Substitutions in a nanobody against Primase C-terminal 2 domain-containing protein

The target was Primase C-terminal 2 domain-containing protein: MANTLIDCRFDALRGLGYTGTVNDMLYAYWLAQGGTGGTLNDRWFSALGVLGQTENTLSDRWFEYLGSLGYVGRVNDRELEYWCGILNATPWNDGEGWNDPDPWND

The starting nanobody, numbered sequentially along its chain, was: EVQLVESGGGLVQTGDSLRLSCAASGSPIVILSYAWFRQAPGKQRELVARVKINGNTEYADFAKVRFTISRDTAKQTVYLQMSSLRPEDTAVYYCAVSSPRRDYWGQGTQVTVSS

All structures here were computer models of the binder with its target, and all binding outcomes were predictions drawn from them, not measurements.

The first trial made the substitution S33Y in the binder's CDR1, where serine only grazed the target's W92. The variant was a better predicted binder and became the working design. The nanobody shifted, and Y33 lay against the target's L16, P91 and W92. The aromatic ring probably covered a nonpolar patch that serine was too short to reach.

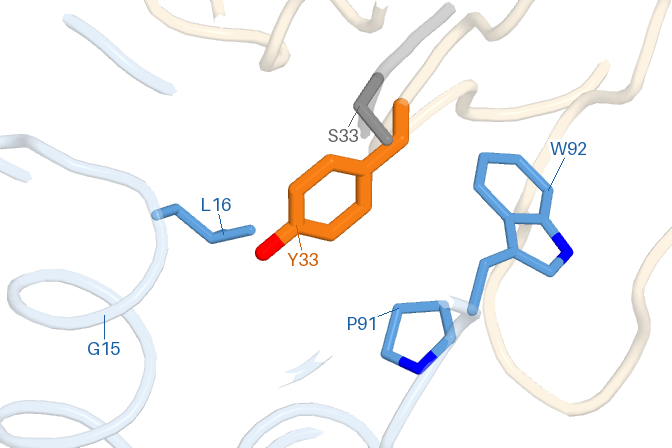
S33Y beside the target's G15, L16, P91 and W92, with the old side chain gray, the new one orange and target residues blue. The close-ups each come from a single predicted structure, whose polar contacts are dashed; the description keeps to bonds found in a majority of the models.

The second trial paired V30A and Y34K in CDR1. V30 had rested against the target's Q33 and L51, while Y34 had no consistent contact. Predicted affinity was about the same, and neither substitution was kept. A30 retained L51, K34 brushed the target's W92, and the repositioned binder reached Q33 through its I31 and I53, perhaps making up for the smaller side chain.

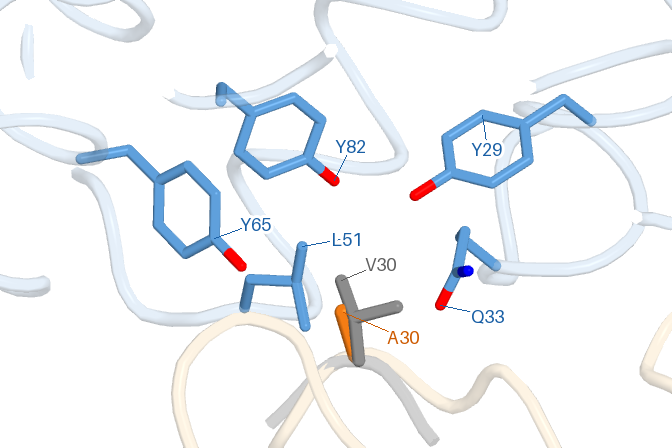
V30A with the target's Y29, Q33, L51, Y65 and Y82.

Next came L32I, at a CDR1 leucine nestled against the target's L16 and I86. It was predicted to weaken binding greatly and was discarded. The complex could no longer be modeled reliably. Isoleucine is as hydrophobic as leucine but branches closer to the backbone, so the site apparently depended on shape.

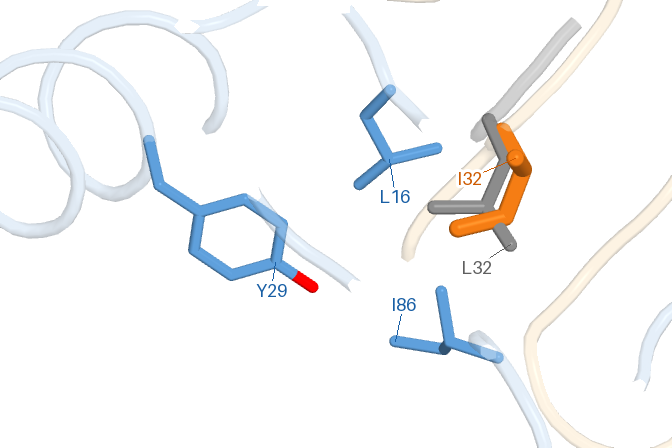
L32I with the target's L16, Y29 and I86.

In the fourth trial, Y59N replaced a CDR2 tyrosine that made slight contact with the target's W98. The variant scored level with the working design, which was retained. N59 made no lasting contact, suggesting that the ring had contributed little.

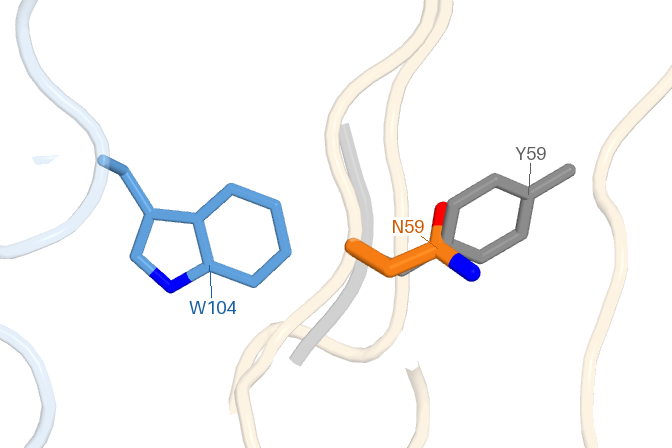
Y59N near the target's W104.

The fifth trial, P28G, removed a CDR1 proline that leaned on the target's L51. It was expected to reduce affinity and was not adopted. The binder moved, with the G28 backbone hydrogen bonding to the target's Y65 and framework residue F37 meeting the target's W98. These gains probably did not repay the lost nonpolar contact and glycine's added flexibility.

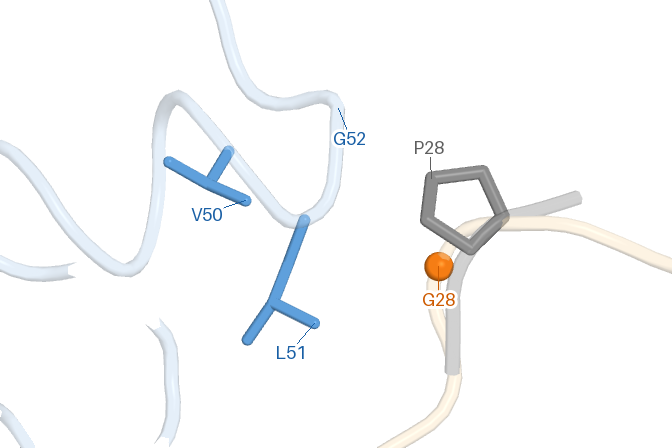
P28G with the target's V50, L51 and G52.

V30W then put tryptophan in place of the CDR1 valine adjoining the target's Q33 and L51. This was a much poorer predicted binder and was dropped. No dependable binding arrangement emerged. Since alanine had been tolerated here alongside Y34K, the likeliest explanation was too little room for an indole ring.

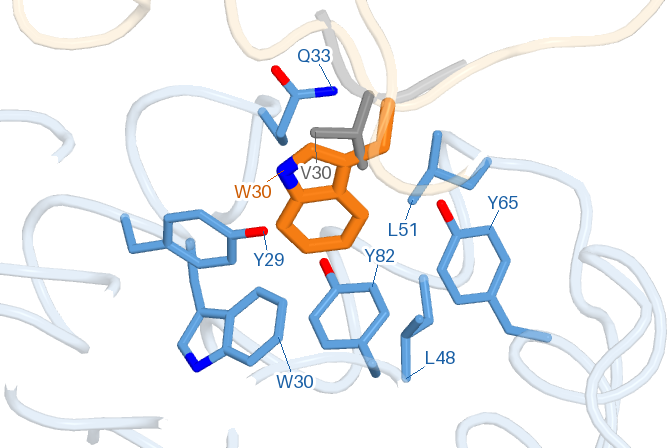
V30W with the target's Y29, W30, Q33, L48, L51, Y65 and Y82.

The seventh trial combined Y33S with P100L. Y33 had covered the target's L16, P91 and W92, and P100 in CDR3 had sat against the target's Y82 and I86. The pair scored far below the working design and was rejected. The binder's placement became uncertain. Because Y33S merely restored the starting residue, which had supported a defined interface, suspicion fell on P100L, which may have cost the loop both a close fit and its rigidity.

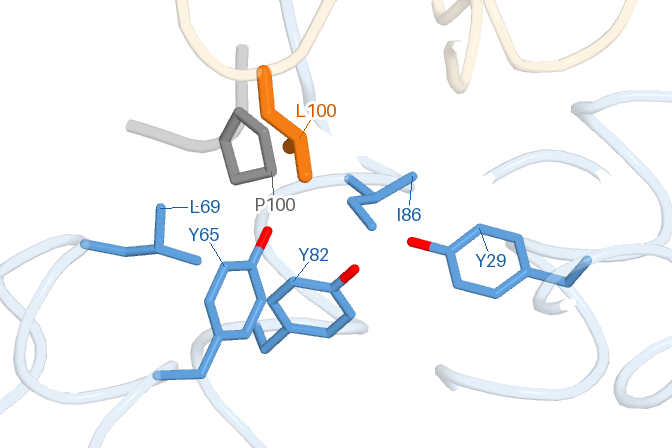
P100L with the target's Y29, Y65, L69, Y82 and I86.

The eighth trial introduced P28V in CDR1 and E58R in CDR2. P28 had contacted the target's L51, and E58 had only skimmed the target's W98. Together they were expected to enhance affinity, and both entered the working design. In a shifted complex, V28 met the target's V50. R58 formed a salt bridge with the target's D100, hydrogen bonded to the backbone of its D102 and N105, and lay against its P103. The binder's R50 also gained a salt bridge to the target's D106. A positive charge plausibly suited this acidic stretch, while valine preserved a nonpolar contact, but their separate contributions were unknown.

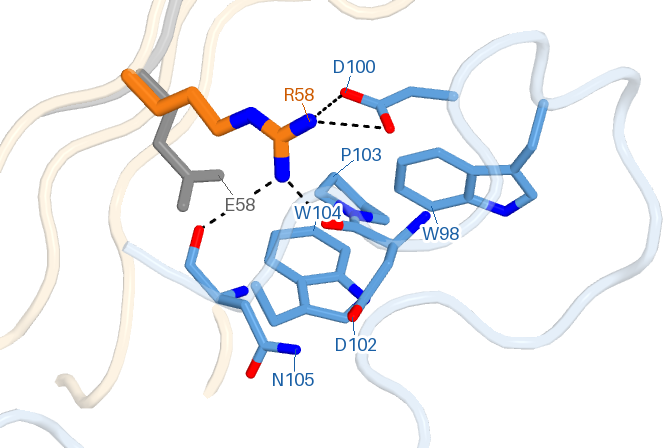
E58R with the target's W98, D100, D102, P103, W104 and N105.

D103M altered a CDR3 aspartate that touched the target's P91 and W92 and hydrogen bonded to the W92 backbone. A large loss of affinity was predicted, so aspartate stayed. The variant gave no trustworthy model of the complex. Methionine could not replace a carboxylate's polar interactions, which may have helped position the loop.

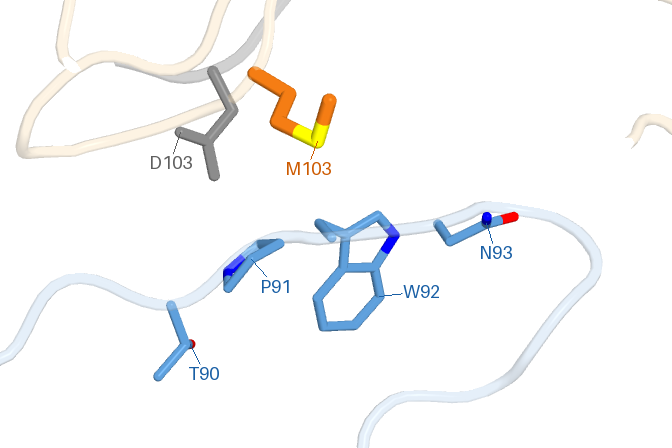
D103M with the target's T90, P91, W92 and N93.

The tenth trial joined I31L in CDR1 with R101K in CDR3. I31 had marginal contact with the target's Q33, whereas R101 lay along the target's G70 and Y71 and hydrogen bonded to the G70 backbone. The variant scored far below the working design and was set aside. L31 remained peripheral, and K101 only brushed the target's L69, G70 and Y71, without the hydrogen bond. Lysine kept the charge but lacked arginine's flat guanidinium group, a plausible cause of the decline, although I31L could not be excluded.

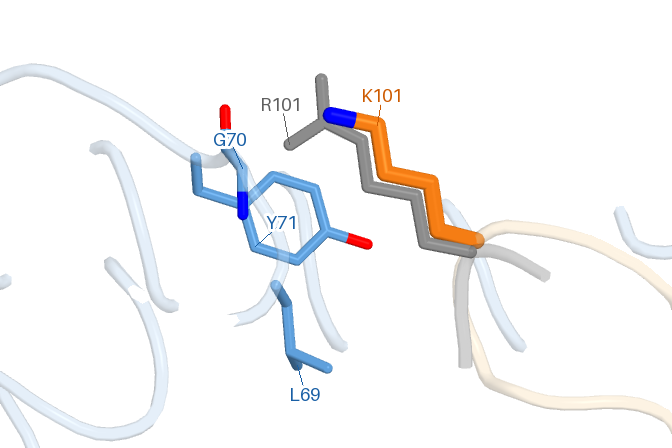
R101K with the target's L69, G70 and Y71.

I29N and Y33L were tested together in CDR1. I29 had lightly touched the target's Q33 and L51, and Y33 by now contacted the target's L16, P91, W92 and W104. The pair was predicted to weaken binding severely, and neither was retained. Modeling yielded no convincing complex. Leucine may have covered too little of the tyrosine's patch, or a polar residue at position 29 may have unsettled the loop.

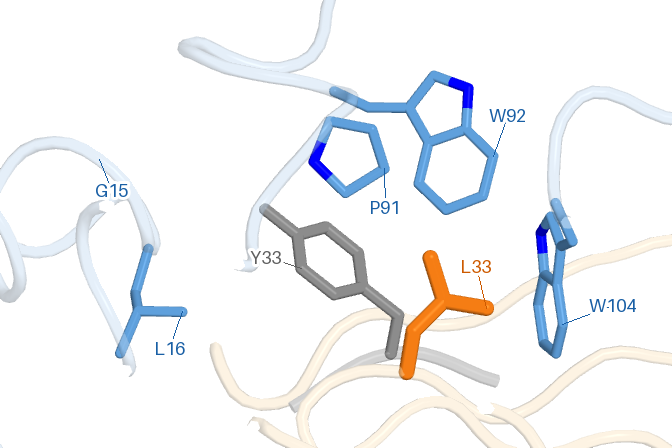
Y33L with the target's G15, L16, P91, W92 and W104.

The twelfth trial was Y104S, at a CDR3 residue whose backbone hydrogen bonded to the target's W92. It produced a poorer predicted binder and was not carried forward. S104 kept only a faint contact with W92, and the binder's R50 lost two hydrogen bonds to the target backbone. Serine has the same backbone groups as tyrosine, so the contacts offered no direct explanation; the ring may have supported the loop.

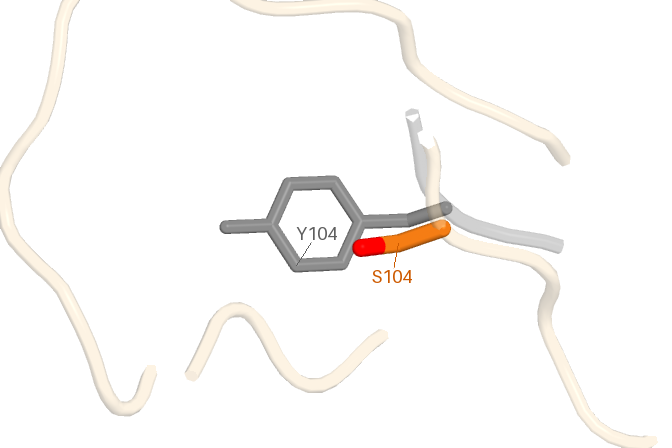
Y104S, with no target residue close enough to be drawn.

I53L changed a CDR2 isoleucine seated among the target's L16, Y18, Y29 and A32. It was expected to reduce affinity sharply, and isoleucine was kept. L53 still reached Y18, Y29 and A32 but missed L16, and the binder's F37 lost the target's W98. As at binder position 32, the hydrophobic site seemed to distinguish between isomers, here preferring isoleucine.

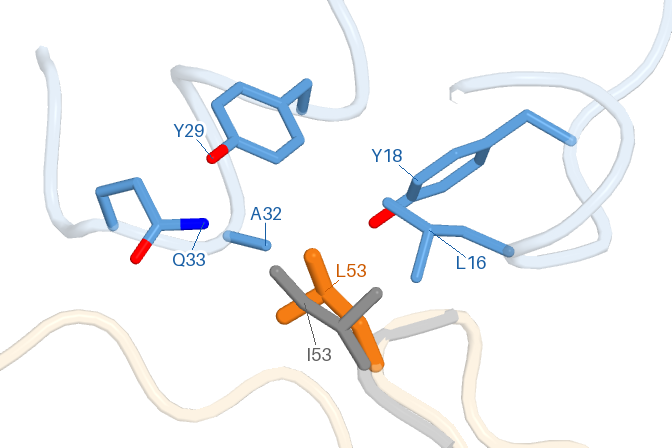
I53L with the target's L16, Y18, Y29, A32 and Q33.

The fourteenth trial combined Y33W and K52Y. Y33 had spanned the target's L16, P91, W92 and W104. K52, in CDR2, had hydrogen bonded to the backbone of the target's G15 and W104, touched its L16 and formed a salt bridge with its D106. The variant scored below the working design and was abandoned. The binder shifted, leaving each new ring against only the target's P91. Crowding and the loss of lysine's polar bonds could both have contributed.

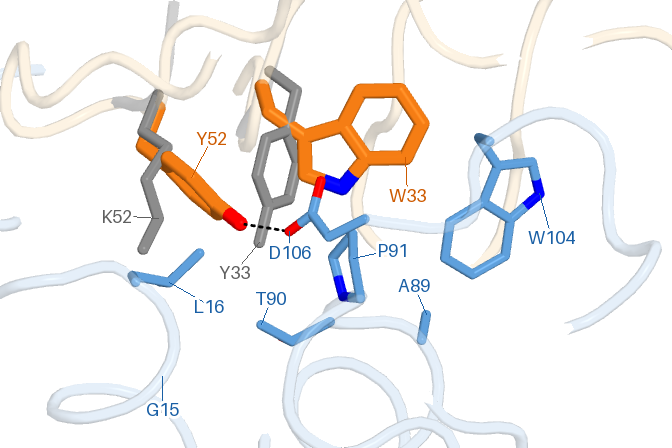
K52Y and Y33W with the target's G15, L16, A89, T90, P91, W104 and D106.

The fifteenth trial made V30T in CDR1 and V97H in CDR3. V30 had bordered the target's Q33 and L51, and the V97 backbone had hydrogen bonded to the target's W92. The pair was predicted to strengthen binding, and both joined the working design. T30 hydrogen bonded to the target's Q33 and Y65, while H97 had no persistent target contact. The binder's I29 also reached the target's L69, though this had occurred in poorer variants too. Threonine resembles valine in shape but carries a hydroxyl, which probably suited these polar neighbors. An indirect benefit from H97 remained possible.

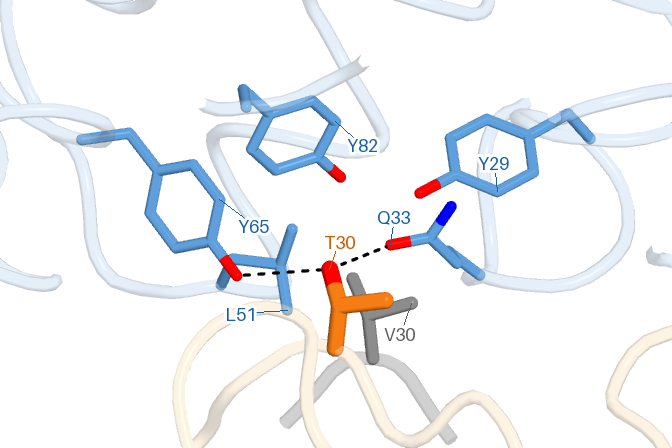
V30T with the target's Y29, Q33, L51, Y65 and Y82.

I29Y and Y33P followed in CDR1, where I29 contacted the target's L69 and Y33 the target's L16, P91 and W104. The variant was a far poorer predicted binder and was rejected. Its position on the target could not be established with confidence. Proline removed the aromatic ring and constrained the backbone, while tyrosine may have been too bulky at position 29; either could have been responsible.

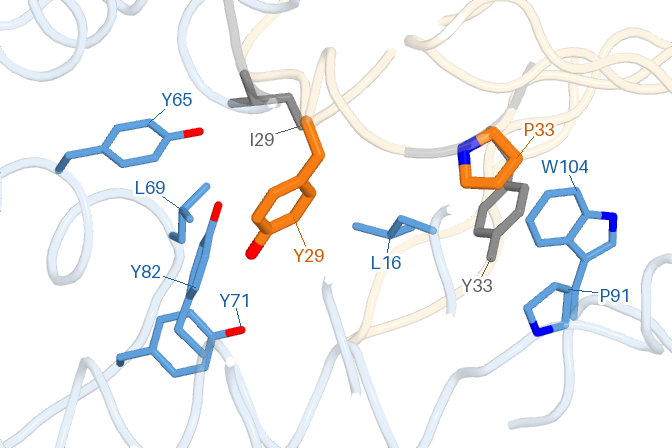
I29Y and Y33P, laid onto the earlier design's pose, with the target's L16, Y65, L69, Y71, Y82, P91 and W104.

The best design overall came from the fifteenth trial and carried P28V, V30T, S33Y, E58R and V97H. It had a confidently modeled interface and was a far better predicted binder than the starting nanobody. Its sequence was: EVQLVESGGGLVQTGDSLRLSCAASGSVITILYYAWFRQAPGKQRELVARVKINGNTRYADFAKVRFTISRDTAKQTVYLQMSSLRPEDTAVYYCAHSSPRRDYWGQGTQVTVSS

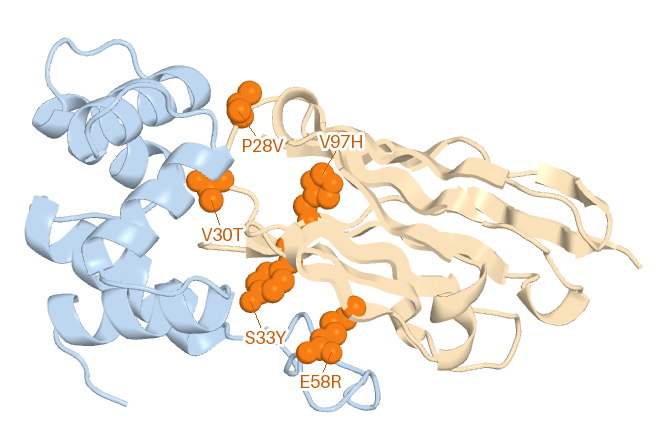
The final complex, with the target pale blue, the binder pale orange and the side chains that differ from the start as orange spheres.

The predictions favored a closely fitted hydrophobic center: leucine at binder position 32 against the target's L16 and I86, tyrosine at 33 over its L16, P91 and W104, isoleucine at 53 among its L16, Y18, Y29 and A32, and proline at 100 against its Y82 and I86. Nonpolar binder residues at 28 and 29 extended this surface to the target's L51 and L69.

Around that center, the favored design placed hydrogen bonding side chains. The binder's T30 engaged the target's Q33 and Y65, and its K52, N54 and R101 bonded to the target backbone at G15 to G17 and at G70. Arginine at binder position 58 accompanied a gain, although its salt bridge was not among the final contacts. The binder's D103 and Y104 were likewise absent from those contacts, but replacing either had lowered predicted affinity.

The predictions argued against glycine at binder position 28, tryptophan at 30, and exchanging leucine and isoleucine at 32 or 53. With less certainty, because the substitutions came in pairs, they also discouraged replacing the binder's Y33, K52, P100 or R101.